The target is a bacterial four-helix bundle protein with this sequence: MRRRTKQAALRIIRLFQQLPRTGEASVLGKQLLRASTSVAANFRAACRGRSSAEWYAKLCIGVEEADETLFWLELLGDANIFSKARLANLEQEYKEIVSILASIRKKAKAKS

Its binding site lies along the surface of its helices, where a 77-residue minibinder is modelled to sit. The starting binder is: GDRRLLRILQRILAGPEIDMKALRRHLKDMEEFGKTDEFGKKLAEVVEVAIKKKNPIIARTVLEKLAKRIKKVIRRQ

The predicted pose of the binder on its target:
Amino acid sequence: MRRRTKQAALRIIRLFQQLPRTGEASVLGKQLLRASTSVAANFRAACRGRSSAEWYAKLCIGVEEADETLFWLELLGDANIFSKARLANLEQEYKEIVSILASIRKKAKAKS
Amino acid sequence: GDRRLLRILQRILAGPEIDMKALRRHLKDMEEFGKTDEFGKKLAEVVEVAIKKKNPIIARTVLEKLAKRIKKVIRRQ
């Protein structure tokens, strides 16, 4: 999962580099970049945590940031900045990341 | 407060087309919500973009998310 969330963030960075220089693309792109890199950073922090409370807290942030990443991808498509087809594989990857992180979080809460 | 803003957004969303003049009238209320909710702040910024670009598709998508966010905040107390 650490490598997967990092690789997904790298795909977002490459997408960001291809954004047009319009006001709406800049706003949406900055939010997308922040949220996606935060997923990777927070999951890495969760893995390096020394307590179940820290593990759970970082997982919660990771799930929220992954869901936010999906939302920014949806808006890029709705704004017709990129086609929905161009975004589909990256959207699917973040749907899977949300699902996996949410499952891990649920197990972490149940073990308390 | 937050419940009043939620009712305003729900009314705007209930129409077949987004009333962009109503969005402009209530932008400050959305920004006020964003003073205490970081995600709400981001959504309010995108509403302003949707108004400037006269893009009702962006507006509807953002308002739907903002309404859901306000409901979550209200339930938290």
């Amino acid at each position: 999962m650490r490598r997967r969330t990092k690789q997904a963030a790298l795909r977002i960075i490459r997408l960001f580099q291809q954004l047009p220089r319009t006001g709406e693309a800049s706003v949406l792109g900055k939010q997308l970049l922040r949220a996606s890199t935060s997923v990777a950073a927070n999951f890495r922090a969760a893995c390096r945590g020394r307590s179940s409370a820290e593990w759970y807290a970082k997982l919660c942030i990771g799930v929220e940031e992954a869901d936010e990443t999906l939302f920014w991808l949806e808006l890029l498509g709705d704004a017709n900045i990129f086609s929905k087809a161009r975004l589909a594989n990256l959207e699917q990857e973040y749907k899977e990341i949300v699902s996996i992180l949410a499952s891990i979080r649920k197990k972490a809460k149940a073990k308390s | 407060g937050d419940r009043r803003l939620l009712r305003i957004l729900q009314r705007i969303l209930a129409g077949p087309e987004i009333d962009m003049k109503a969005l402009r009238r209530h932008l400050k209320d959305m920004e006020e919500f964003g003073k205490t909710d970081e995600f709400g702040k981001k959504l309010a910024e995108v509403v302003e973009v949707a108004i400037k670009k006269k893009n009702p598709i962006i507006a509807r998508t953002v308002l739907e998310k903002l309404a859901k966010r306000i409901k979550k905040v209200i339930r938290r107390q």

On the target, a hydrophobic patch of Val27, Leu28, Phe71, Trp72 and Leu75 lies among acidic residues, including Glu24, Asp67, Glu68 and Asp78. The binder covers it with its third and fourth helices. All structures and binding changes here are computed, not measured.

The first design changes binder Lys42 to Arg. This third-helix lysine touches the target's Gln31, Trp72 and like-charged Arg34, and forms a salt bridge with its Glu68. The edit makes predicted binding weaker. No reliable bound arrangement emerges, so contacts cannot explain the loss, and the starting design stays.

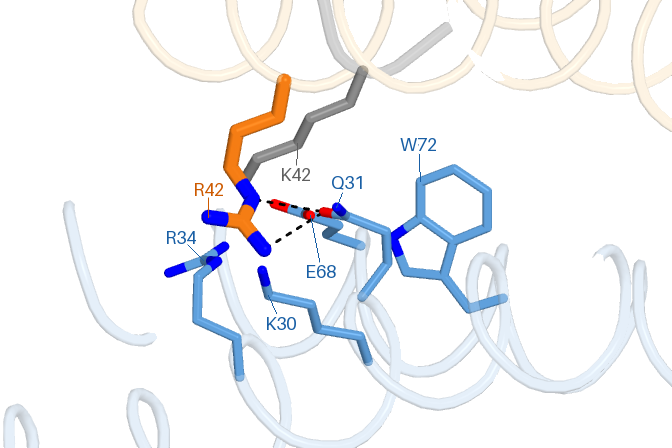
Lys42 to Arg near target Gln31, Arg34, Glu68 and Trp72, with the old side chain gray, the new one orange and target residues blue. Each close-up shows one of several predicted models, with close polar atoms joined by dashes; the discussion ignores those that don't recur across predictions.

In the fourth helix, binder Thr61 becomes Arg. The threonine rests against the target's Phe71 and Leu75 and hydrogen-bonds to its Asp78. Where this edit is made, predicted affinity climbs sharply. Arginine still touches target Leu75 and now forms a salt bridge with Asp78, a charge pairing that probably drives the gain. Elsewhere, binder Phe39 reaches target Trp72, while binder Glu45 and Asn55 hydrogen-bond to target Gln31 and Glu24, respectively. Arg61 is carried forward.

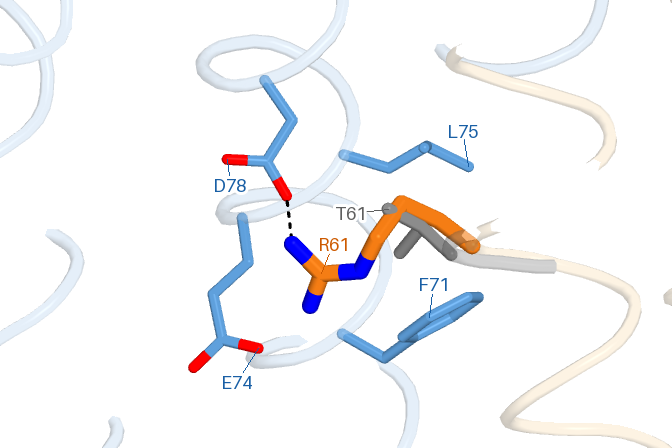
Thr61 to Arg, with target Phe71, Glu74, Leu75 and Asp78.

Next comes Ile57 to Arg, at a fourth-helix binder position that only grazes target Asp78 and Ala79. Relative to the best design so far, this one is predicted to bind far worse. Arginine forms no salt bridge with target Asp78, and binder Ile58 loses contact with target Leu75, suggesting disturbed packing nearby. Ile57 stays.

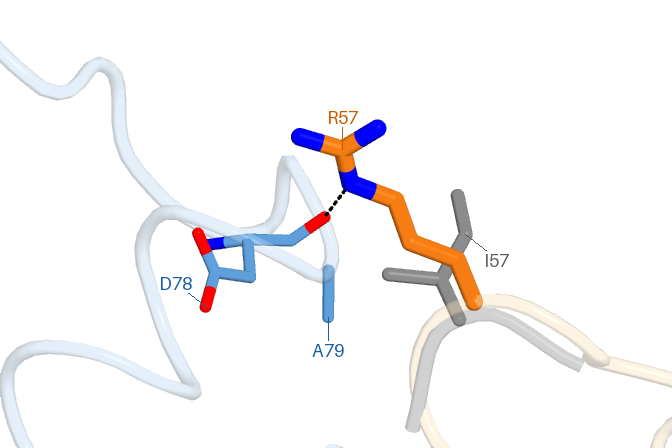
Ile57 to Arg beside target Asp78 and Ala79.

Binder Val62, in the same helix and just brushing target Phe71 and Leu75, becomes Leu. As a result, modelled affinity decreases greatly. Leucine lies more fully against both residues, but its bulk may shift how the helix sits. Valine is retained.

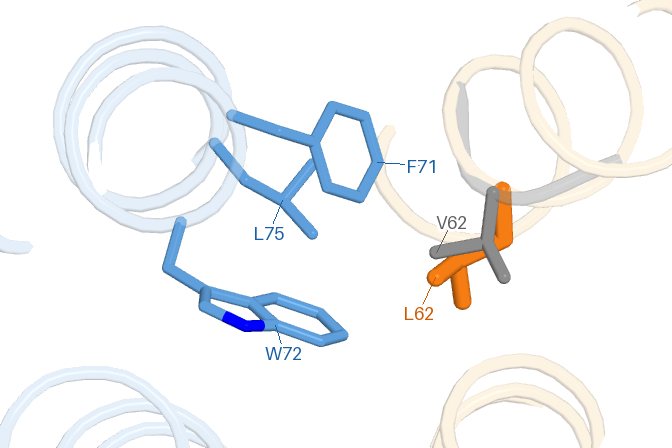
Val62 to Leu, with target Phe71, Trp72 and Leu75.

Two binder edits come together, Lys53 to Arg and Lys65 to Gln. Lys53, in the third helix, touches target Glu24; Lys65, in the fourth, pairs with target Asp67 and leans on Phe71. Set against the best design so far, the variant is predicted to bind tighter. Arg53 forms a salt bridge with target Glu24. Gln65 gives up the lysine's bridge but stays against target Phe71, which binder Phe39 now also reaches. Neither edit can be credited alone, and both are kept.

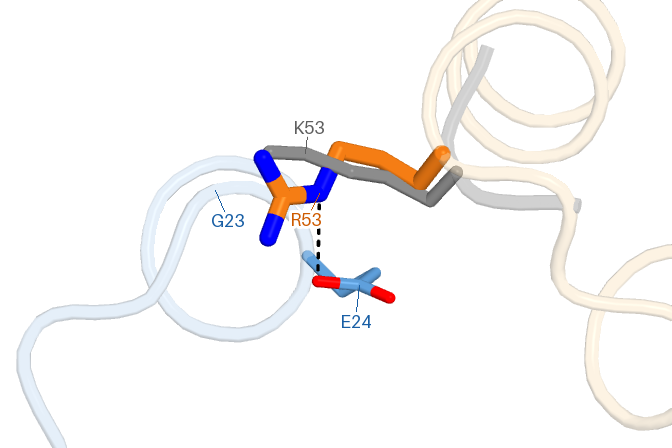
Lys53 to Arg beside target Gly23 and Glu24.

Binder Phe39 to Tyr adds a hydroxyl to a third-helix ring lying against target Glu68, Phe71 and Trp72. The edit makes essentially no difference to predicted binding. Tyrosine loses target Phe71 but holds the other two, so either ring seems adequate. Phe39 remains.

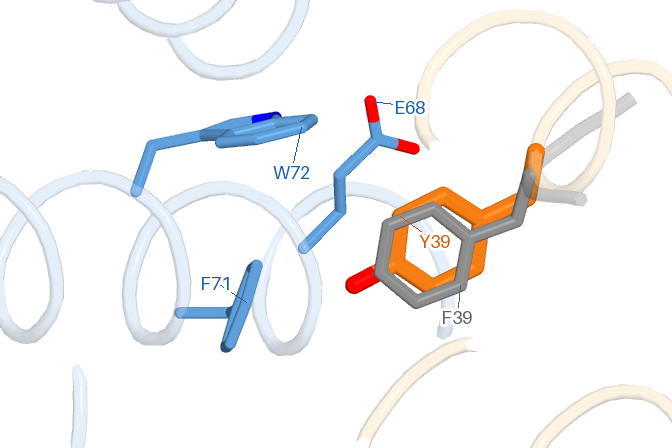
Phe39 to Tyr, with target Glu68, Phe71 and Trp72.

Another design combines binder Val49 to Leu with Arg61 to Gln. Val49, in the third helix, touches target Glu24 and Val27, while Arg61 now bridges target Glu74 and Asp78 and rests on Leu75. Where these edits are made, computed affinity falls steeply. Both new residues keep the packing, but neutral glutamine loses the salt bridges. That is the likely cause, although the leucine's effect is not isolated. Neither is kept.

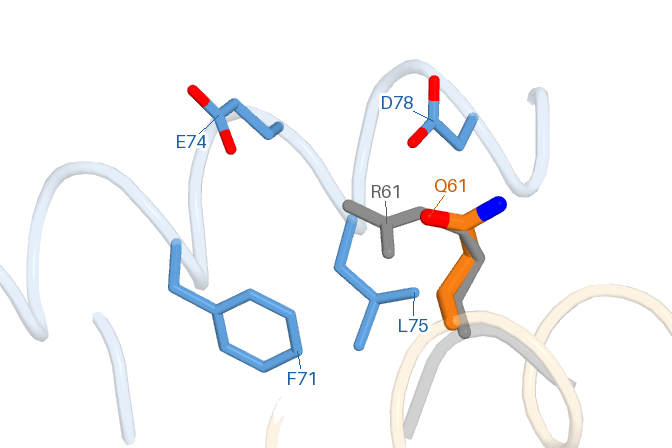
Arg61 to Gln among target Phe71, Glu74, Leu75 and Asp78.

Binder Phe39 to Leu replaces the ring contacting target Glu68, Phe71 and Trp72. Relative to the best design so far, it is expected to bind worse. Leucine reaches only the glutamate, suggesting that a ring is better placed to engage the target's aromatic residues. The edit is dropped.

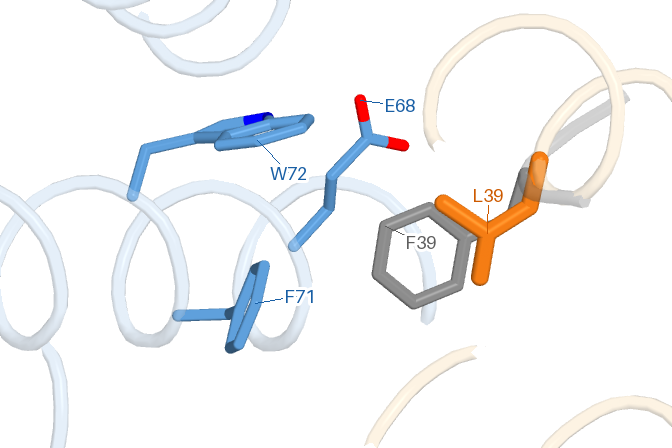
Phe39 to Leu, with target Glu68, Phe71 and Trp72.

Binder Ile57, lightly touching target Asp78 and Ala79, now becomes Lys. As a result, predicted affinity decreases sharply. Lysine only skims the aspartate, and binder Phe39 loses target Phe71. As with arginine here, a nearby acid apparently cannot make up for losing isoleucine, which stays.

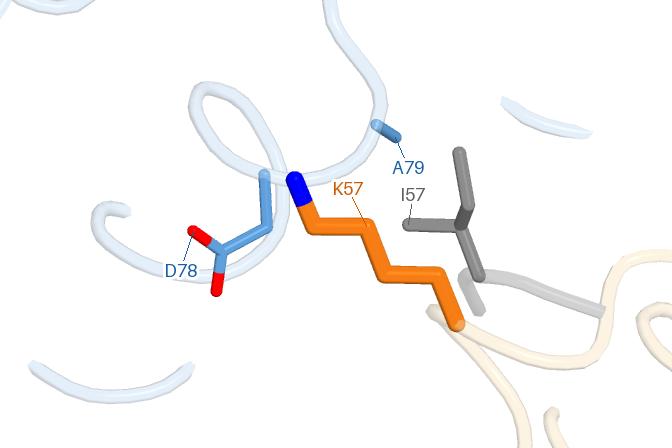
Ile57 to Lys beside target Asp78 and Ala79.

In a binder loop, Asn55 to Glu alters a residue that hydrogen-bonds to target Glu24. Compared with the best design so far, the variant is modelled to bind far more weakly. The hydrogen bond gives way to two neighbouring negative charges, which probably repel. Asn55 is retained.

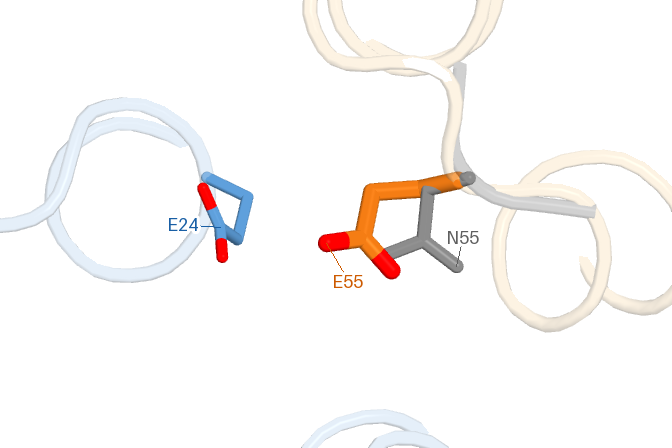
Asn55 to Glu next to target Glu24.

Binder Val62 to Met revisits the position at the fringe of target Phe71 and Leu75. The edit makes predicted binding much weaker. Methionine contacts both, plus target Trp72, but binder Phe39 loses both aromatic partners and binder Lys42 loses the tryptophan. As with leucine, a larger residue seems to crowd the interface, so valine stays.

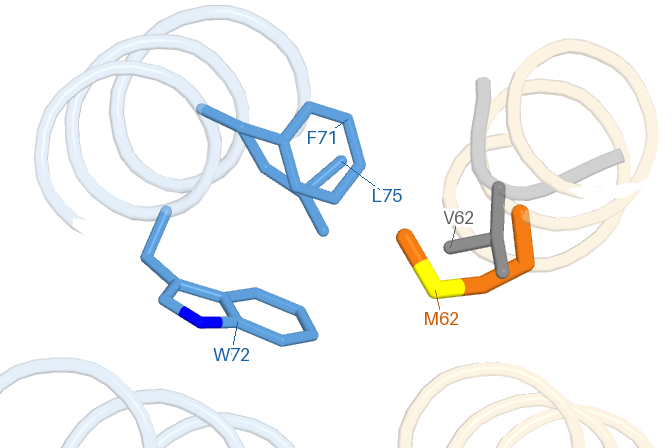
Val62 to Met, with target Phe71, Trp72 and Leu75.

Asp37 to Ser changes a binder loop residue with no lasting target contact. Where this edit is made, predicted affinity is roughly preserved. Serine also makes no steady contact, which may explain the tolerance, though binder Lys42 loses its bridge to target Glu68. The edit is not adopted.

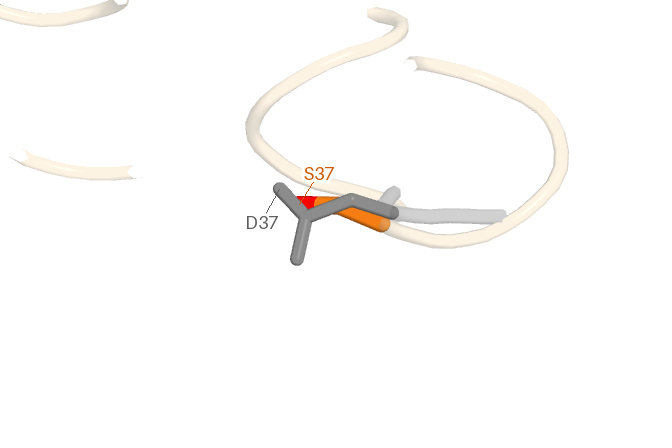
Asp37 to Ser, with no target residue close enough to draw.

The next design pairs binder Lys42 to Leu with Val49 to Arg. The lysine touches target Gln31 and Trp72 and bridges Glu68; the valine meets target Glu24 and Val27. Relative to the best design so far, the pair is predicted to bind far worse. The binder cannot be placed with confidence. Losing a charge pair or putting charge beside target Val27 could contribute, but the effects cannot be separated. Both edits are discarded.

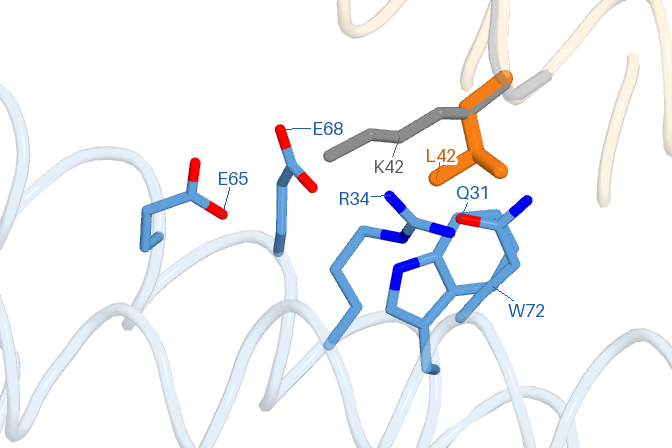
Lys42 to Leu, laid onto the earlier design's pose, near target Gln31, Arg34, Glu68 and Trp72.

Binder Val49, against target Glu24 and Val27, next becomes Phe. As a result, computed affinity increases. The ring keeps both contacts and extends to target Gly23, whose lack of a side chain probably leaves room for it. Some packing is lost elsewhere, including binder Val46 against target Leu28, but Phe49 is carried forward.

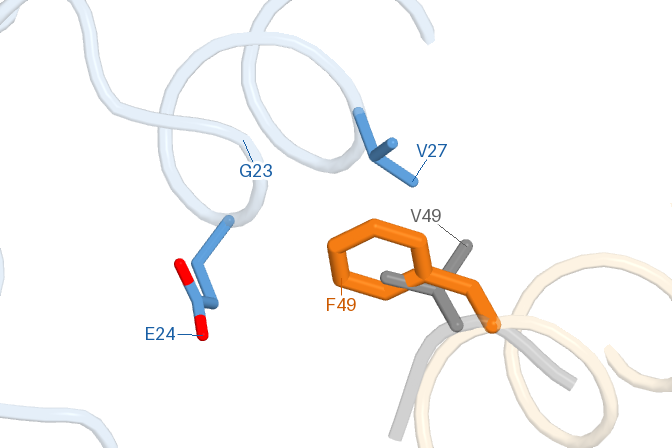
Val49 to Phe, with target Gly23, Glu24 and Val27.

Binder Ile57 to Tyr puts a ring at the position grazing target Asp78 and Ala79. Against the best design so far, the variant is predicted to bind much more weakly. Tyrosine contacts both and hydrogen-bonds to the aspartate's backbone, while binder Ile58 loses target Ala79. The added contacts do not explain the result; isoleucine may support the surrounding fit, and it stays.

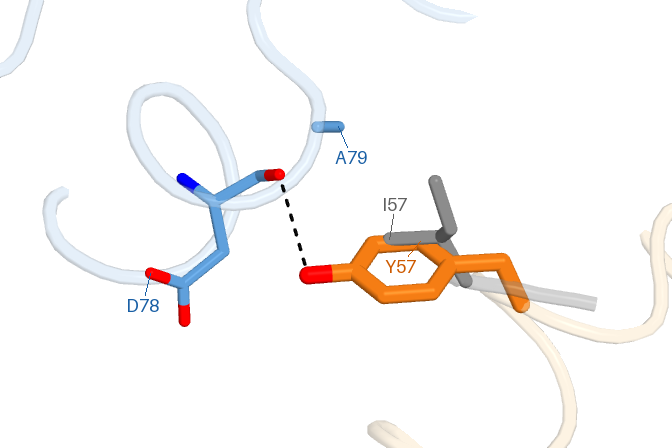
Ile57 to Tyr beside target Asp78 and Ala79.

Binder Arg53, salt-bridged to target Glu24, becomes His. The edit makes modelled binding weaker. Histidine has no stable target contact, probably because it is shorter and mostly uncharged. Arg53 remains.

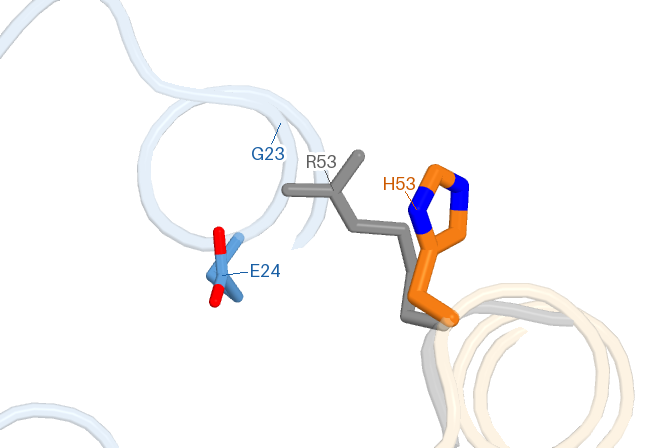
Arg53 to His near target Gly23 and Glu24.

Binder Lys42 to Arg returns, with the lysine now touching target Gln31 and bridging Glu68. Where the edit is made in this design, predicted affinity climbs. Arginine keeps those interactions and also lies against target Glu68 and Arg34, despite sharing the latter's charge. The same edit was unfavorable in the starting design, so the intervening changes may have seated the binder in a way that accommodates it. Arg42 is kept.

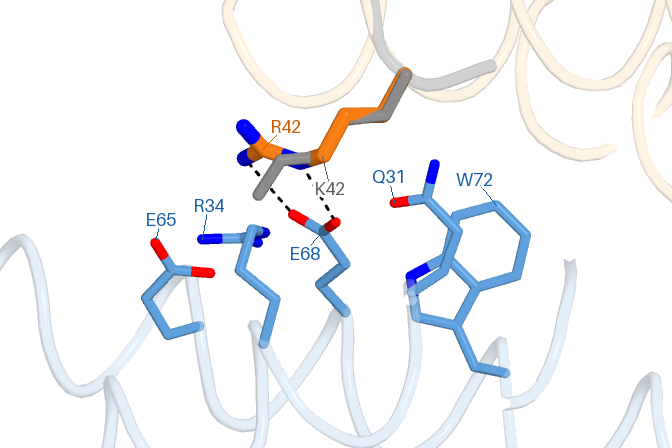
Lys42 to Arg among target Gln31, Arg34, Glu65, Glu68 and Trp72.

The best design overall carries Lys42 to Arg, Val49 to Phe, Lys53 to Arg, Thr61 to Arg and Lys65 to Gln. It is predicted to bind far better than the start, with a confidently modelled interface. Its sequence is: GDRRLLRILQRILAGPEIDMKALRRHLKDMEEFGKTDEFGKRLAEVVEFAIKRKNPIIARRVLEQLAKRIKKVIRRQ

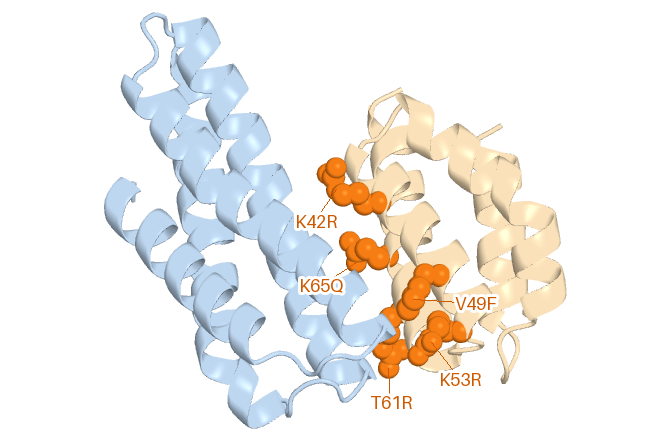
The final complex, with the target pale blue, the binder pale orange and side chains that differ from the start as orange spheres.

Against this target, the predictions favor hydrophobic packing surrounded by long, positive side chains that reach the acids. Binder Arg61, paired with target Asp78, brings the largest predicted gain. Binder Arg53 pairs with target Glu24, and binder Arg42 with target Glu68, though Arg42 helps only in the later background. Binder Arg69 and Arg76, never edited, bridge target Glu64.

For packing, the predictions favor an aromatic ring at binder position 39, which joins binder Leu43 against target Phe71 and Trp72, and phenylalanine at position 49 over target Gly23 and Val27. They also favor keeping binder Ile57 and the small Val62, however light their contacts. They disfavor enlarging position 62, putting a long positive or aromatic residue at 57, and placing an acid at 55 beside target Glu24.